Nanobody substitutions against a carp toxin-like domain

The target is a snake toxin/toxin-like domain-containing protein from Cyprinus carpio: MGTLSNLLFLLLTVHSVNALKCYVCGSATTNQECNKSEQDCQAPLDTCMTTVGTLGGFTAISKTCSNSKLCTSAAAIASVDNNGNGVQVIIK

The starting nanobody, numbered sequentially along its chain, is: QVQLQESGGGLVQAGGSLRLSCAASGNSLSGYLVGWYRQAPGKEREFVAGINKSSTKYADSVKGRFTISRDNAKNTVYLQMNSLKPEDTAVYYCAAIDVPRQSLYWGQGTQVTVSS

All structures and binding changes here are computed predictions, not observations.

Does I51Y+K53S+A95F reduce binding to the target? Yes, it is predicted to. In the parent sequence, CDR2 residue K53 hydrogen-bonds to the backbone of target S27, while I51 and A95 only graze target F58 and L55. The variant has no reliable modelled pose, so the cause is unclear and the parent sequence stays.

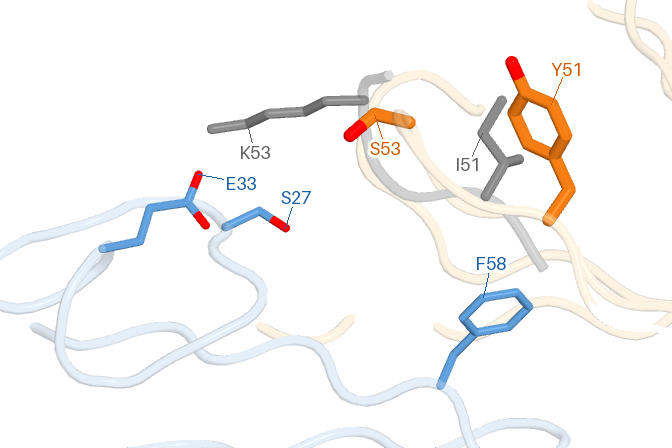
K53S and I51Y with target S27, E33 and F58; old side chains are gray, new ones orange and target residues blue. Each close-up shows one of several predicted models, with close polar atoms joined by dashes; some don't hold up in repeat predictions, and the text doesn't count them.

Does I51W+A95F outperform the parent sequence? No, it is predicted to underperform and is dropped. Binder K53 is retained this time, yet again no dependable pose emerges. Both variants put aromatic rings at 51 and 95, which may be too bulky there, though neither position is tested alone.

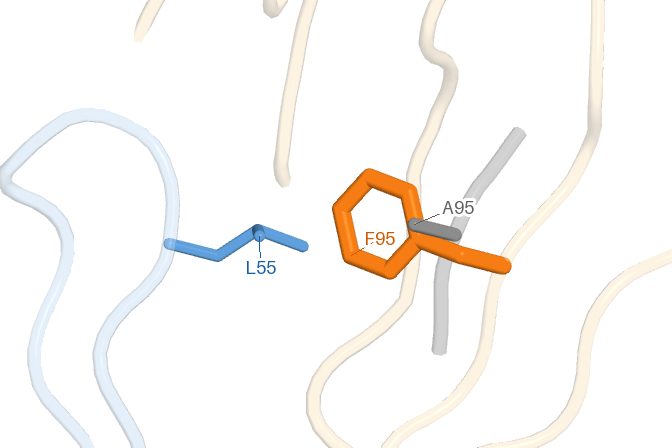
A95F with target L55.

Does N52L help or hurt? It helps predicted binding and enters the parent sequence. CDR2 residue N52 hydrogen-bonds to target S27 and rests against T29 and F58. Leucine gives up the bond but extends the packing to A28 and A60, while binder A95 and V99 settle against target L55 and G53. This largely nonpolar patch seems to suit a hydrocarbon side chain better than an amide.

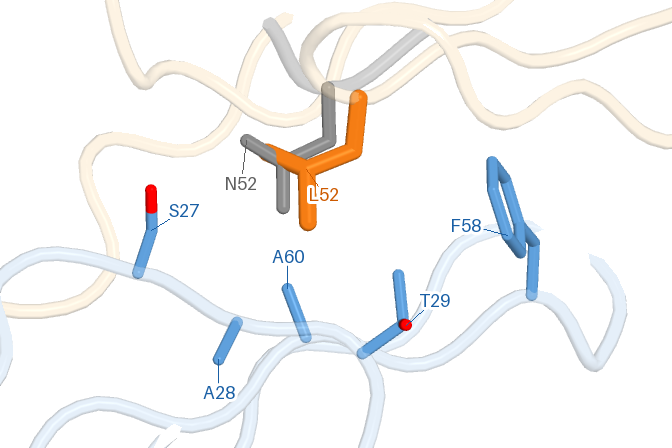
N52L with target S27, A28, T29, F58 and A60.

Does L33I damage binding? It does; predicted binding suffers greatly, and leucine stays. In CDR1, L33 lies against target T54, L55, F58 and A60. Isoleucine misses T54, binder F47 loses target L55, and binder L52 loses A28 and T29. Branching nearer the backbone may unsettle the neighbouring packing in this parent sequence.

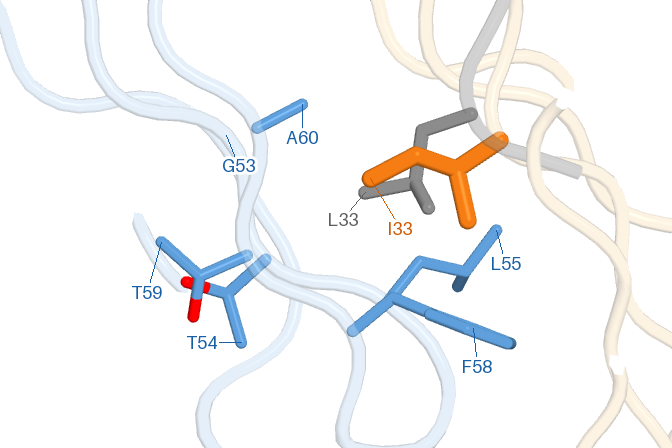
L33I with target G53, T54, L55, F58, T59 and A60.

Is P100V+L104F enhancing, neutral or detrimental for affinity? Enhancing, by prediction, and both CDR3 substitutions are carried forward. Position 100 trades target S62 for G26. Where L104 only brushes target L55 and G86, phenylalanine packs against both and N85. Binder K57 also gains a hydrogen bond to the target G56 backbone, although binder R45 loses one to N83. The broad ring plausibly fills space that leucine leaves open, but the credit belongs to the pair.

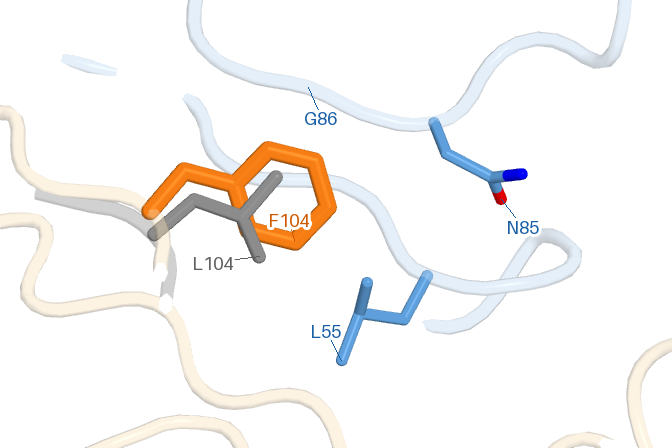
L104F with target L55, N85 and G86.

Does L52N+F104K weaken binding? Yes, in the prediction, so it is set aside. Of the target residues that L52 covers, A28, T29, F58 and A60, asparagine keeps only F58. K104 leaves target L55, N85 and G86 to hydrogen-bond with S79, and binder A95 and I97 also lose packing. The new polar bond apparently cannot repay the lost nonpolar contact.

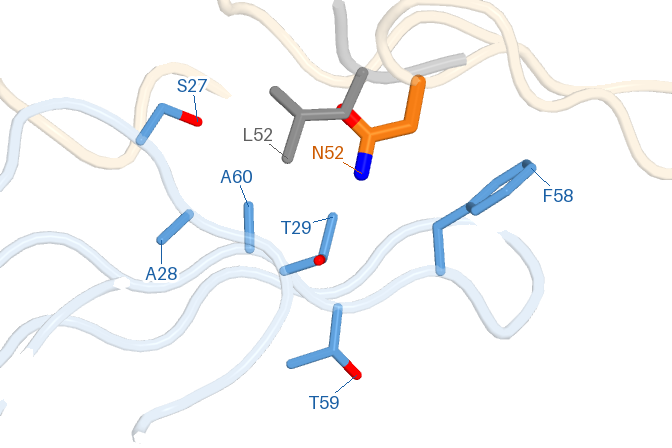
L52N with target S27, A28, T29, F58, T59 and A60.

Does S55D bind better than the parent sequence? No, they are predicted to perform alike, and serine stays. This CDR2 position keeps its contact with target F58, and aspartate adds packing and a hydrogen bond to T29. However, its negative charge lies near target E33, and binder K57 loses its bond to G56. Gains and costs may cancel.

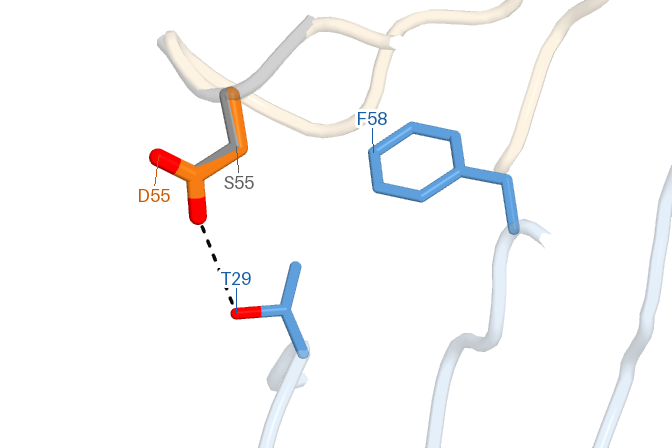
S55D with target T29 and F58.

Does K57S help or hurt? It hurts predicted binding and is not kept. The CDR2 lysine hydrogen-bonds to the backbone of target G56 and G57 and lies along G57 and F58. Serine retains only the F58 contact, probably being too short to reach the glycine loop. A new backbone bond from binder V99 to target T51 evidently does not compensate.

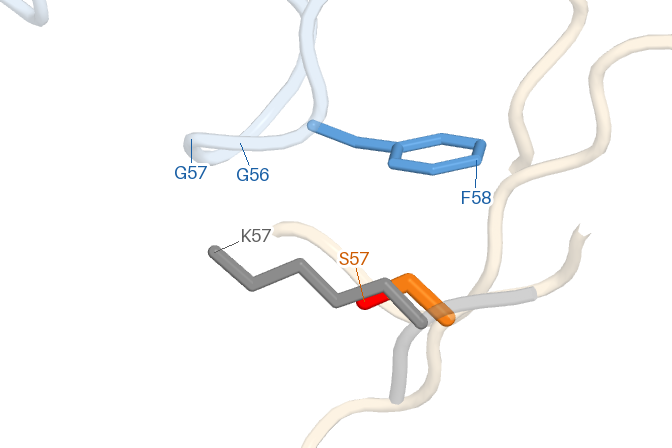
K57S with target G56, G57 and F58.

Does L33W harm binding? It does; predicted binding falls sharply, and the variant is dropped. Binder L33 now nestles among target T54, L55, F58, T59 and A60. Tryptophan yields no trustworthy pose, which suggests that its large, rigid ring system does not fit this enclosed site.

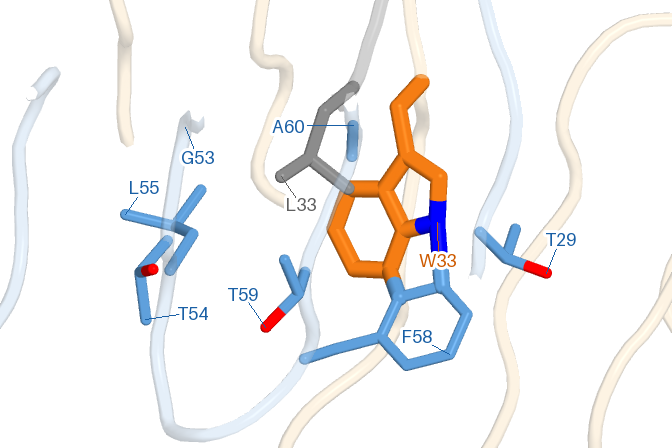
L33W with target T29, G53, T54, L55, F58, T59 and A60.

How does L33R+A95G affect affinity? It is predicted to be strongly detrimental and is discarded, again without a reliable pose. Arginine would bring a charge into the nonpolar site around binder L33, and glycine removes the methyl group with which CDR3 residue A95 meets target L55. Either could contribute.

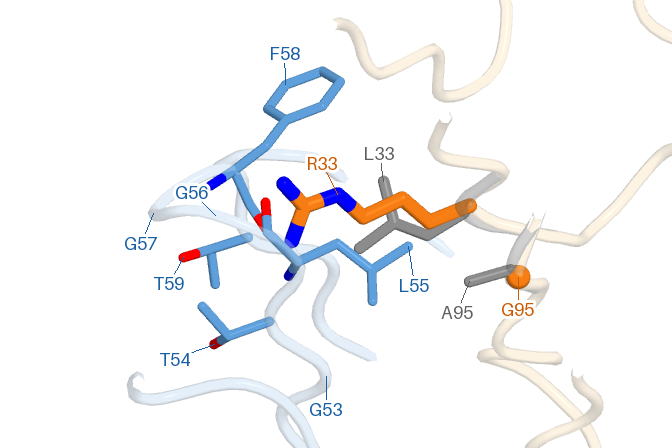
L33R and A95G, laid onto the earlier design's pose, with target G53, T54, L55, G56, G57, F58 and T59.

Does I97N+V99L reduce binding? Yes, a large reduction is predicted, and the parent sequence stands. In CDR3, I97 spans target G53, T54, L55, G86 and V87, whereas asparagine offers only a hydrogen bond to the G86 backbone. L99 keeps target T51, A60 and S62, exchanging S27 for G53 and I61. Lost packing at 97 is the likelier cause, though the substitutions are not separated.

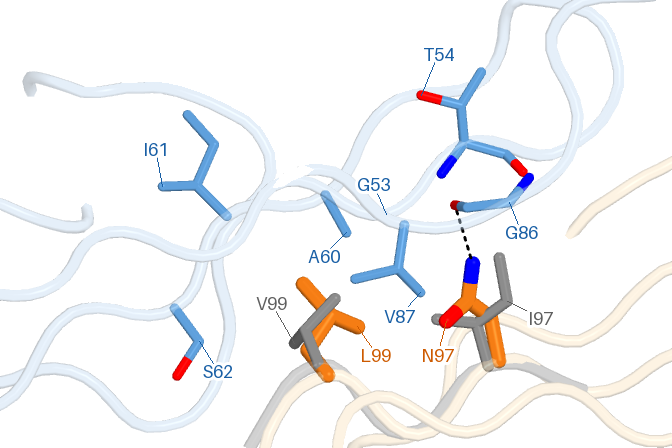
V99L and I97N with target G53, T54, A60, I61, S62, G86 and V87.

Does S55T+I97D+F104W outperform the parent sequence? No, it is predicted to do far worse and is not adopted. Binder T55 adds target T29 to its F58 contact. D97 touches target G53 and hydrogen-bonds to the T54 backbone, but gives up L55, G86 and V87. W104 shifts from target L55 and N85 toward A78 and V87. Withdrawing from L55 and placing a charge where isoleucine packed could both be costly.

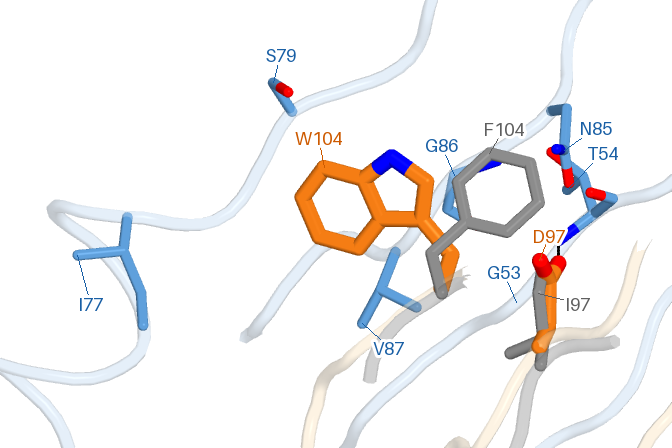
I97D and F104W with target G53, T54, I77, S79, N85, G86 and V87.

Does L33I+V34L+S55D help or hurt? It helps predicted binding, and all three substitutions join the parent sequence. The contacts do not explain why. Binder I33 meets the same target residues as leucine, position 34 still only skims L55, and D55 rests on F58 as serine did. Binder Y37, F47 and L52 even lose some packing. Since L33I alone hurt earlier and S55D alone was neutral, the surrounding sequence seems to matter.

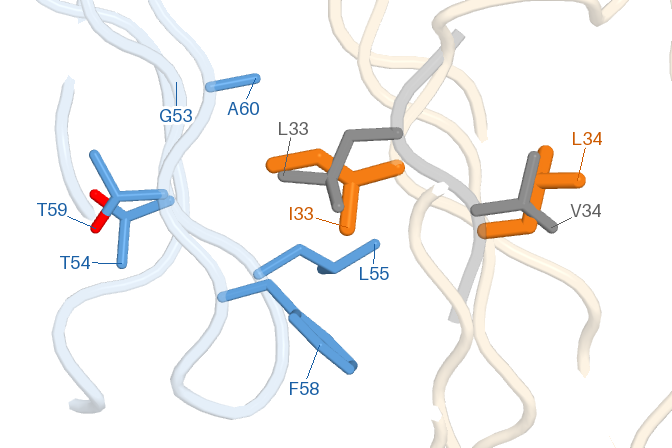
L33I and V34L with target G53, T54, L55, F58, T59 and A60.

Does the reversal I33L damage binding? It does; predicted binding suffers, so isoleucine stays. Both side chains contact target T54, L55, F58, T59 and A60. Binder Y37 and F47 regain packing and R45 regains its backbone bond, while K57 loses packing against target G57, so contacts give no clear reason. The preference at 33 has flipped, perhaps because of neighbouring L34, although other positions have changed too.

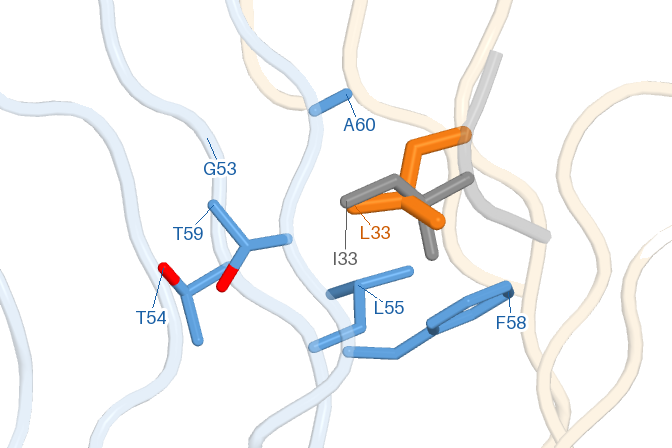
I33L with target G53, T54, L55, F58, T59 and A60.

Is Q102R enhancing, neutral or detrimental? Neutral for predicted affinity, and glutamine is retained. CDR3 residue Q102 lies against target T51 and V89. Arginine keeps T51 and swaps V89 for M49 and A74. It forms no salt bridge, and seemingly just exchanges one modest patch of contact for another.

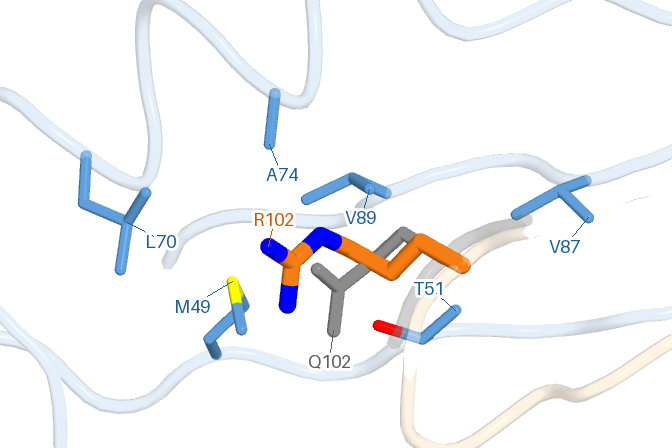
Q102R with target M49, T51, L70, A74, V87 and V89.

Does G50Y+T56F+A95G reduce binding? Yes, severely in the prediction, and it is left behind. CDR2 residues G50 and T56 hardly reach target F58, while binder A95 packs against L55. With no credible pose, crowding by the new rings and loss of the alanine contact remain only possibilities.

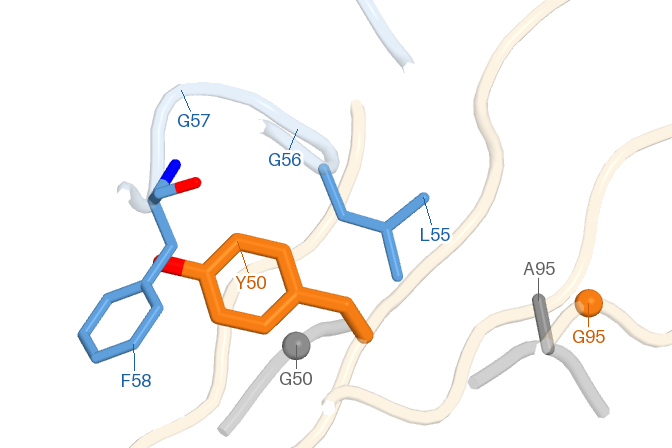
G50Y and A95G with target L55, G56, G57 and F58.

Does I33L+I97W+V100L outperform the parent sequence? No, it is predicted to underperform badly and is dropped, with no dependable pose. I33L is already unfavorable in this background. Tryptophan may also overfill the space binder I97 occupies between target G53–L55 and G86–V87, while the effect of enlarging V100 beside target G26 is unknown.

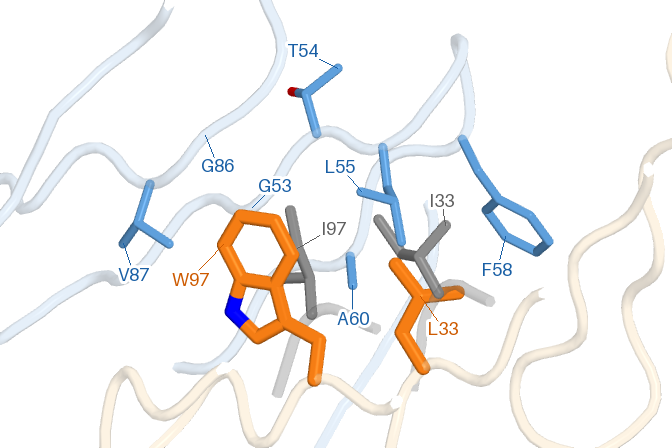
I33L and I97W with target G53, T54, L55, F58, A60, G86 and V87.

The best design overall carries L33I+V34L+N52L+S55D+P100V+L104F. It is predicted to bind far better than the starting nanobody, with moderate confidence in the modelled interface. Its sequence is: QVQLQESGGGLVQAGGSLRLSCAASGNSLSGYILGWYRQAPGKEREFVAGILKSDTKYADSVKGRFTISRDNAKNTVYLQMNSLKPEDTAVYYCAAIDVVRQSFYWGQGTQVTVSS

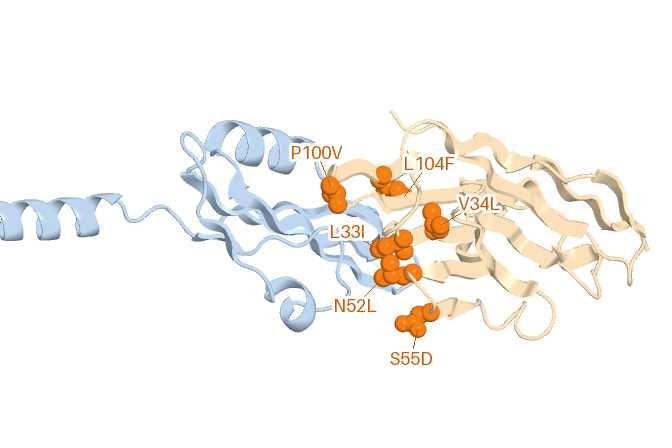
The whole final complex, with the target pale blue, the binder pale orange and side chains that differ from the start as orange spheres.

What does this target want from a binder? The predictions favor close nonpolar packing around target L55 and F58. Binder position 33 needs a medium aliphatic side chain, with isoleucine preferred in the final background and leucine earlier. Leucine suits 52, beside target T29 and F58. Binder A95, I97 and F104 gather around target L55, with V99 and V100 extending the interface toward T51, S62 and G26, though these CDR3 preferences come from combined substitutions.

Polar contacts complete the modelled interface. Lysine is favored over serine at binder 57, framework Y37 hydrogen-bonds to target G56 and N85, and binder K53 forms a salt bridge with target E33. Binder positions 55 and 102 tolerate some change. The predictions argue against tryptophan at 33 and, less directly, against a charge there, aromatic rings at 50, 51, 56, 95 or 97, glycine at 95, polar residues at 97, and lysine or tryptophan at 104.